# Antibody Fv variants against a DUF5062 domain-containing protein from Alteromonadaceae

Target: MKKLKNEQQLLKMAISVGETYAKNRGYDGFSQTMGQKEKVEIIYRLLVNDKLITALGNDSEDLLSMKHRLAVWIKNKLPANHALLK

Starting Fv, with heavy (HC) and light (LC) chains each numbered sequentially: VH: QVQLVQSGAEVKKPGASVKVSCKASGYTFTYALFHWVRQAPGQGLEWMGTIDTVYGTTNYAQKFQGRVSMTRDTSTSTVYMELSSLRYEDTAVYYCARVEGEEVNGIILPPESRLDYWGQGTLVTVSS VL: QSVLTQPASVSGSPGQSITISCTGTSSDIFPGFYVSWYQQHPGKAPKLMIYENNKRASGVSSRFSGSKSGNTASLTISGLQAEDEADYYCFSVGSGMQGVFGGGTKLTVL

Co-folded model of the target and the binder:
Amino acid sequence: MKKLKNEQQLLKMAISVGETYAKNRGYDGFSQTMGQKEKVEIIYRLLVNDKLITALGNDSEDLLSMKHRLAVWIKNKLPANHALLK
Amino acid sequence: QVQLVQSGAEVKKPGASVKVSCKASGYTFTYALFHWVRQAPGQGLEWMGTIDTVYGTTNYAQKFQGRVSMTRDTSTSTVYMELSSLRYEDTAVYYCARVEGEEVNGIILPPESRLDYWGQGTLVTVSS
Amino acid sequence: QSVLTQPASVSGSPGQSITISCTGTSSDIFPGFYVSWYQQHPGKAPKLMIYENNKRASGVSSRFSGSKSGNTASLTISGLQAEDEADYYCFSVGSGMQGVFGGGTKLTVL
Repeated sequence: MKKLKNEQQLLKMAISVGETYAKNRGYDGFSQTMGQKEKVEIIYRLLVNDKLITALGNDSEDLLSMKHRLAVWIKNKLPANHALLK
Repeated sequence: QVQLVQSGAEVKKPGASVKVSCKASGYTFTYALFHWVRQAPGQGLEWMGTIDTVYGTTNYAQKFQGRVSMTRDTSTSTVYMELSSLRYEDTAVYYCARVEGEEVNGIILPPESRLDYWGQGTLVTVSS
Repeated sequence: QSVLTQPASVSGSPGQSITISCTGTSSDIFPGFYVSWYQQHPGKAPKLMIYENNKRASGVSSRFSGSKSGNTASLTISGLQAEDEADYYCFSVGSGMQGVFGGGTKLTVL
């Protein structure tokens, strides 16, 4: 798995956009005390459930791989000239 | 205001295909999700699938997988639904409906399930 | 393959309140998905009445209200009027972005 340029910043954006997506979908289960691990897992599973991203294989469903999938998800939606893609 | 105008009624034979158009006006075509919904005579509404205008992404109801194709033409603000291998039970009024898209942090998100604008419907009759 | 179950018909007298239910199965719907409601008069396209469970669409009378608890959504029409006689459908977008309509409810005003 090749790490993306600015992957941590892409991930931060993916979590923010993913929370908004989930709320707009009708999900209200995020709490203010919820850690990043839990948020990533919820967003990942919602996006897979909605077929917006491809599921990891059963043996590859670790937190680092989920974070990478979310970062790739946002990368693929940004315009090519976006600062995070340079 | 947004207005959706669909193509006219069609009569088709079993085994043929039909392509229904839905032209949007009064709206910028870049931020919408279109649903196709049909209603057989005396029956309820049946969801067929969606196409988004930004990425051209389609999502079909399992029942129609393999028989339905949805496309868009951004230059004419038109979406299309083509249903192939027609059968008598495909006789129905076919509607397009539109959901307003959202932009969040420069990302266009899939719109929520709010069908706020509907076309007038297109009657497709499958008859021998 | 989600199913939303509605009663086939409901009736009420002018001025009464009625409620139409819409029940999904927990196995077919991701918890928290929004429900919307549509009114359809004979020969007409459906019209959005309620979205996001309980929000009225623009121009819809305050006599219409919606709610959702668990897997059951409800459309309530207060102060029933003759023009409310129509078919009513609930709709939700479930897993895999699969839309599903309820079977529809014919409202008769007696």

All structures and binding effects here were computed, and none has been tested experimentally.

## HC Pro110Asp and LC Phe30Ser

HC Pro110, in CDR-H3, rested against target Tyr21, and LC Phe30, in CDR-L1, against target Tyr27 and Leu46. After these edits, the binder was predicted to bind more loosely. Neither new residue kept a steady contact, suggesting that small polar groups could not replace the hydrophobic packing.

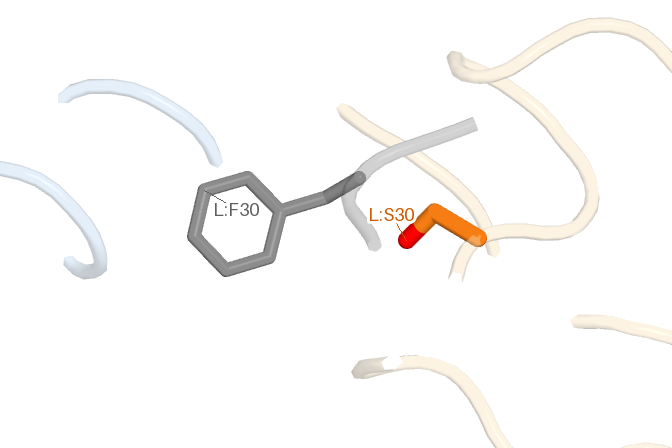
LC Phe30Ser, with the old binder overlaid on the new pose and no target residue near enough to draw (throughout, old side chains are gray, new ones orange and target residues blue). Each close-up shows one of several predicted models, with close polar atoms joined by dashes; some don't hold up in repeat predictions, and the text doesn't count them.

## LC Gly94Ala and Gly96Tyr

These CDR-L3 glycines made backbone hydrogen bonds, LC Gly94 to target Arg25 and LC Gly96 to target Asn49. The variant seemed, in the models, to bind far less strongly than the parent sequence. No reliable pose emerged, so crowding by the added side chains was only a guess.

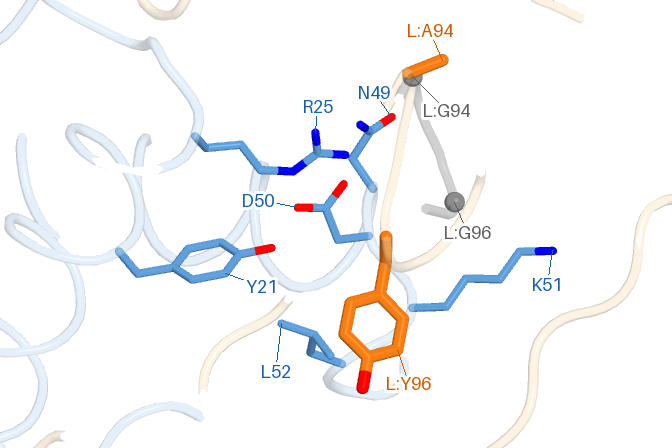
LC Gly96Tyr and Gly94Ala overlaid on the parent's pose, near target Tyr21, Arg25, Asn49 and Asp50.

## HC Pro111Tyr and LC Gly32Asn

HC Pro111 had no lasting contact, and LC Gly32 only grazed target Arg25, Gly26 and Tyr27. The computed verdict was stabilizing, and this variant became the parent sequence. HC Tyr111 packed against target Asn24, while LC Asn32 stayed peripheral and HC Pro110 lost target Tyr21. The ring's extra reach plausibly helped, though neither edit was tested alone.

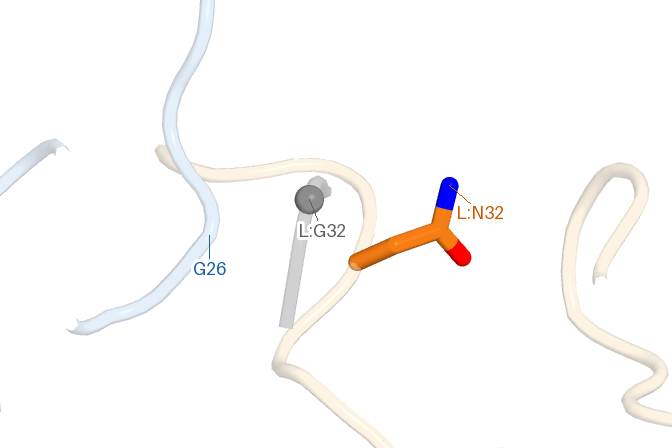
LC Gly32Asn beside target Gly26.

## HC Tyr111Trp and LC Gly96Ala

HC Tyr111 lay against target Asn24, and LC Gly96 bonded backbone to backbone with target Asn49. The edits were predicted to disfavor binding. HC Trp111 shifted to target Tyr21, and LC Ala96 lost the bond. Either the larger ring or the added methyl may have disturbed the fit.

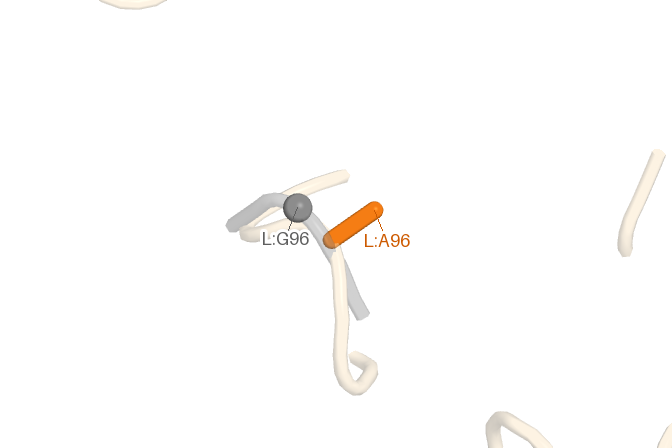
LC Gly96Ala, with the old binder overlaid on the new pose and no target residue within drawing range.

## HC Ile107Leu and LC Ser95Leu

HC Ile107 packed against target Val17, Lys77 and Leu78, while LC Ser95 skimmed target Arg25, Asn49 and Asp50. This variant probably bound worse, by prediction. LC Leu95 reached target Asn49, but HC Leu107 lost target Leu78, hinting that isoleucine's branching suited that patch better.

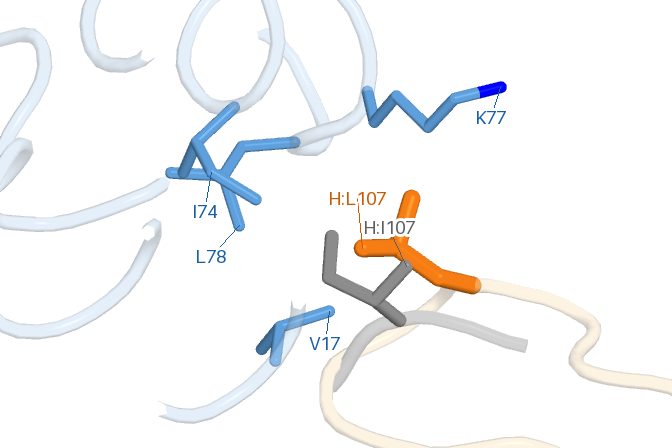
HC Ile107Leu among target Val17, Ile74, Lys77 and Leu78.

## HC Asn105Phe and Glu112Val

HC Asn105 touched target Met13 and hydrogen-bonded to target Ser16, and HC Glu112 leaned on target Arg25. With both edits, the binder was expected to bind tighter, making this the new parent sequence.

HC Phe105 covered target Met13 and Val17, a nonpolar helix surface that likely suited a ring better than an amide. HC Val112 kept target Arg25, and both its backbone and that of HC Leu109 bonded to target Asn24. LC Asn32 also engaged target Tyr27 and Asp28, though it had done so in the two preceding variants too.

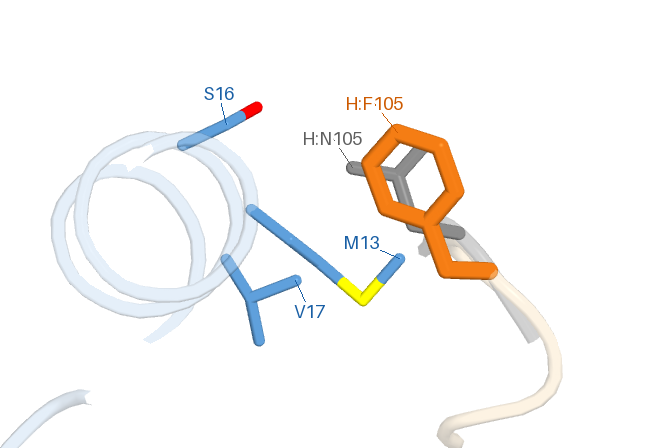
HC Asn105Phe beside target Met13, Ser16 and Val17.

## HC Leu109Phe and LC Gly96Asn

HC Leu109 sat against target Val17, Thr20 and Tyr21, with its backbone bonded to target Asn24. LC Gly96 now only brushed the target. Modeled binding appeared much weaker than the parent's. HC Phe109 lost target Thr20 and the bond, while LC Asn96 added little. LC Val93 also lost its bond to target Arg25, so extra bulk may have displaced both loops.

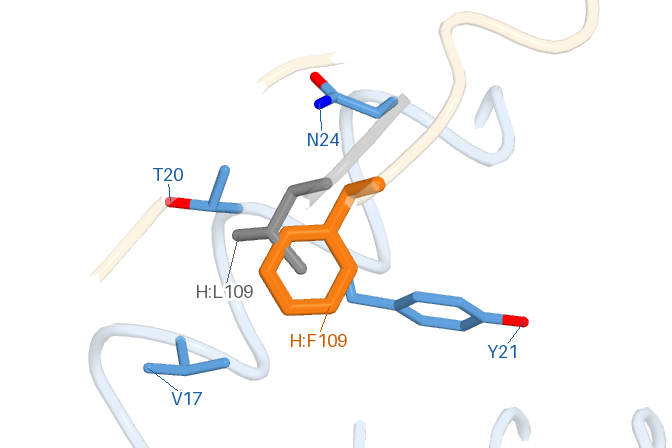
HC Leu109Phe with target Val17, Thr20, Tyr21 and Asn24.

## HC Leu109Tyr and Pro110Arg

HC Leu109 had the same helix contacts, while HC Pro110 grazed target Asn24 and Arg25. The prediction came out strongly destabilizing. HC Tyr109 lost target Val17 and the backbone bond, HC Arg110 gained nothing, and HC Phe105 left its patch. As with phenylalanine, a ring at HC 109 seemed to fit poorly, though losing proline's rigidity could also have mattered.

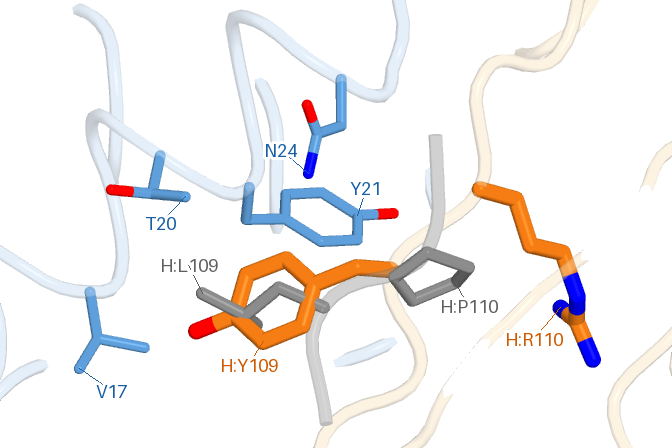
HC Leu109Tyr and Pro110Arg near target Val17, Thr20, Tyr21 and Asn24.

## HC Phe105Gly and Tyr111Pro

HC Phe105 covered target Met13 and Val17, and HC Tyr111 met target Asn24. Removing both rings heavily disfavored computed binding. The replacements made only glancing contact, consistent with at least one ring supplying important packing.

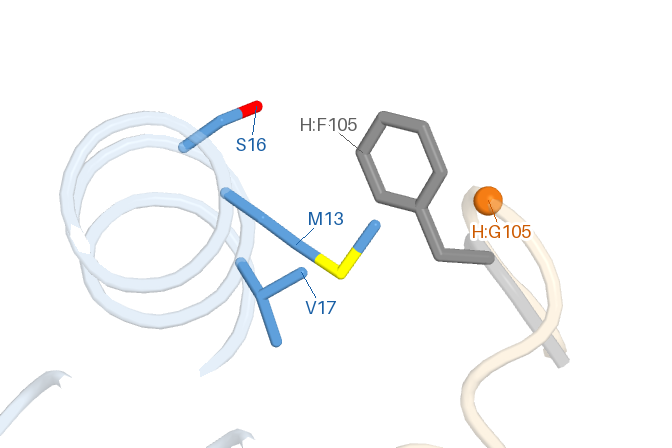
HC Phe105Gly facing target Met13, Ser16 and Val17.

## HC Ser113Asn and LC Met97Leu

HC Ser113 lightly touched target Asn24 and Gly26. LC Met97 packed against target Arg25 and Asp50, bonding to the latter through its backbone. This variant probably bound better, according to the models, and became the parent sequence. HC Asn113 stayed marginal, LC Leu97 kept methionine's contacts, and LC Phe33 regained target Arg25. These small differences did not clearly explain the gain.

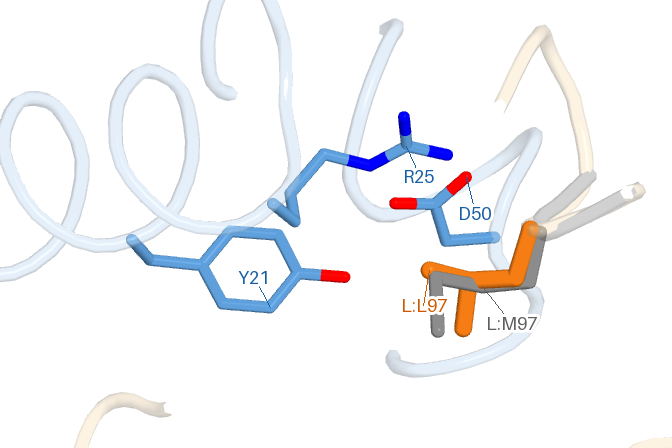
LC Met97Leu beside target Tyr21, Arg25 and Asp50.

## LC Phe33Thr and Tyr34Leu

LC Phe33 packed against target Arg25, Tyr27 and Leu46. LC Tyr34 spanned target Lys23 and Gly26 through Asp28, with a backbone bond to Gly26. After the edits, predicted binding loosened. LC Thr33 hardly made contact, and LC Leu34 packed only against target Arg25 and Gly26. Broad rings apparently covered this target loop better.

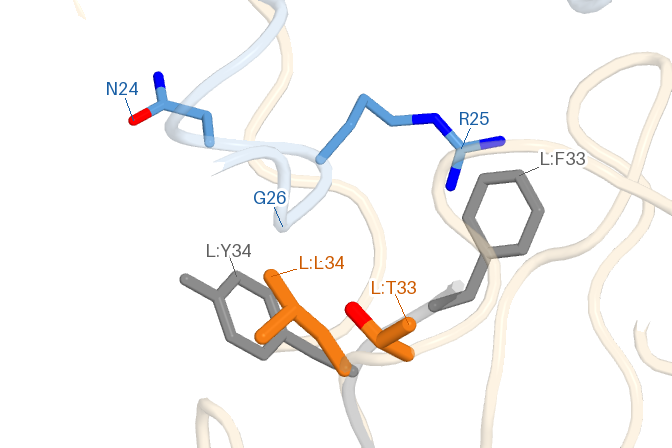
LC Tyr34Leu and Phe33Thr near target Asn24, Arg25 and Gly26, with the old binder overlaid on the new pose.

## HC Val112Tyr and LC Val93Gln

HC Val112 packed against target Arg25 and made a backbone bond to target Asn24, while LC Val93's backbone bonded to target Arg25. The variant looked far weaker than the parent in the predictions. LC Gln93 kept its bond. HC Tyr112 added packing on target Tyr21 and Asn24 but lost its bond, and LC Asn32 released target Tyr27 and Asp28. Bulk seemingly came at the expense of backbone pairing.

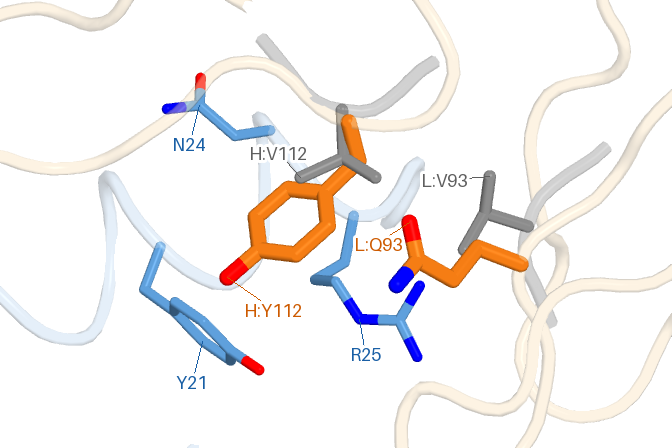
HC Val112Tyr and LC Val93Gln around target Tyr21, Asn24 and Arg25.

## HC Phe105Val and LC Asn32Val

HC Phe105 bridged target Met13 and Val17. LC Asn32 lay against target Tyr27 and paired backbones with target Asp28. The pair was computed to be destabilizing. HC Val105 reached only target Met13, and LC Val32 lost both interactions. Valine was perhaps too short at the first site or awkward for the loop's shape at the second.

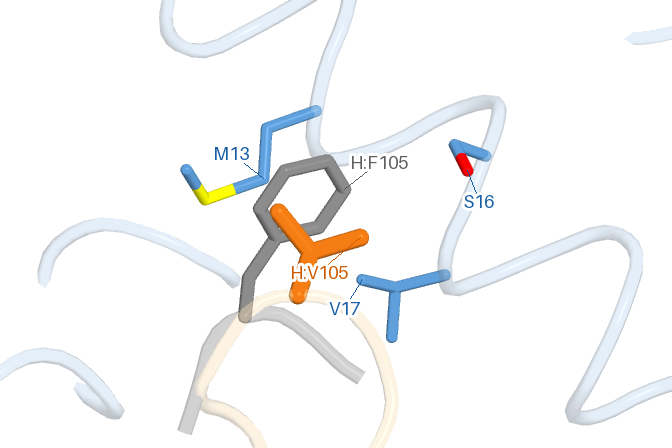
HC Phe105Val near target Met13, Ser16 and Val17.

## LC Val93Tyr and Gly96Trp

The backbones of LC Val93 and Gly96 bonded to target Arg25 and Asp50, respectively. These CDR-L3 edits sharply disfavored predicted binding. LC Tyr93 kept its bond, and LC Trp96 packed against target Asn49, but LC positions 96 and 97 both lost their bonds to target Asp50. The rings may have pushed the loop out of position.

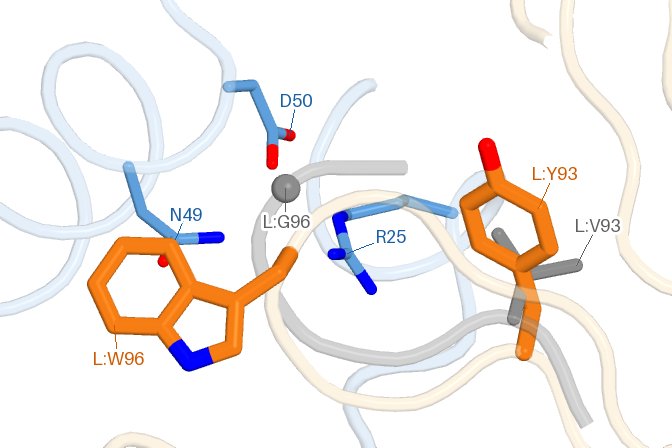
LC Gly96Trp and Val93Tyr near target Arg25, Asn49 and Asp50.

## LC Phe33Val and Gly96Ile

LC Phe33 contacted target Arg25, Tyr27 and Leu46, and LC Gly96 bonded to target Asp50. By the models, this variant probably bound much worse. LC Val33 gave up the packing, LC Ile96 moved to target Asn49 and Lys51, and the CDR-H3 backbone bonds to target Asn24 vanished. Like threonine, valine seemed too small to replace the ring.

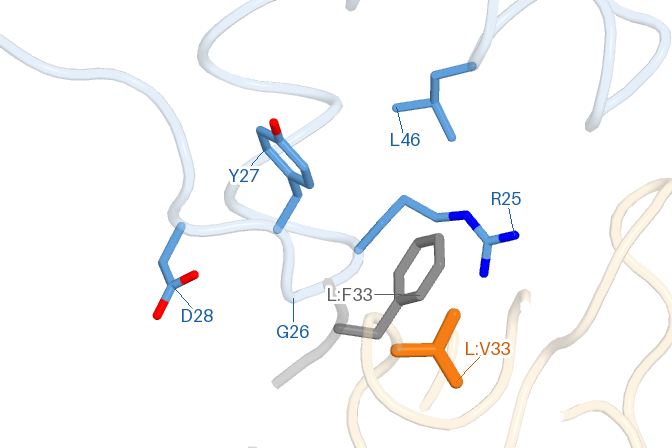
LC Phe33Val with target Arg25, Gly26, Tyr27, Asp28 and Leu46.

## The resulting design

The best design carried HC Asn105Phe, Pro111Tyr, Glu112Val and Ser113Asn, plus LC Gly32Asn and Met97Leu. It was predicted to bind far better than the starting Fv, with a confidently modeled interface.

Final sequence: VH: QVQLVQSGAEVKKPGASVKVSCKASGYTFTYALFHWVRQAPGQGLEWMGTIDTVYGTTNYAQKFQGRVSMTRDTSTSTVYMELSSLRYEDTAVYYCARVEGEEVFGIILPYVNRLDYWGQGTLVTVSS VL: QSVLTQPASVSGSPGQSITISCTGTSSDIFPNFYVSWYQQHPGKAPKLMIYENNKRASGVSSRFSGSKSGNTASLTISGLQAEDEADYYCFSVGSGLQGVFGGGTKLTVL

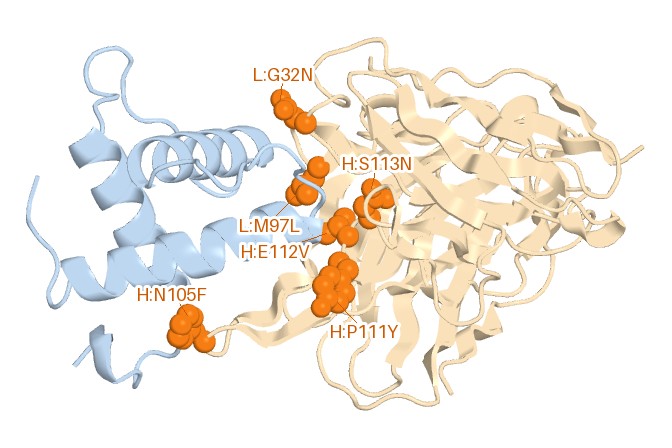
The whole final complex, with the target pale blue, the binder pale orange and side chains changed from the start as orange spheres.

## What this target wants from a binder

The predictions favored hydrophobic CDR-H3 side chains along the target helix from Met13 to Tyr21: phenylalanine at HC 105, isoleucine at HC 107 and leucine at HC 109. Around target Asn24 and Arg25, they favored tyrosine at HC 111 and a compact valine at HC 112.

The target stretch from Arg25 to Asp28 was best covered by LC Asn32, Phe33 and Tyr34, with LC Asn53 hydrogen-bonding to Asp28 and LC Lys68 forming a salt bridge to it. CDR-L3 held target Arg25 and Asp50 mainly through its backbone, favoring LC Val93, Gly94 and Gly96, with LC Leu97 adding packing.

The models argued against rings at HC 109 or 112, shrinking HC Phe105 or the CDR-L1 aromatics, and all five replacements tried for LC Gly96. Because edits always came in pairs, each single-position preference remained an inference.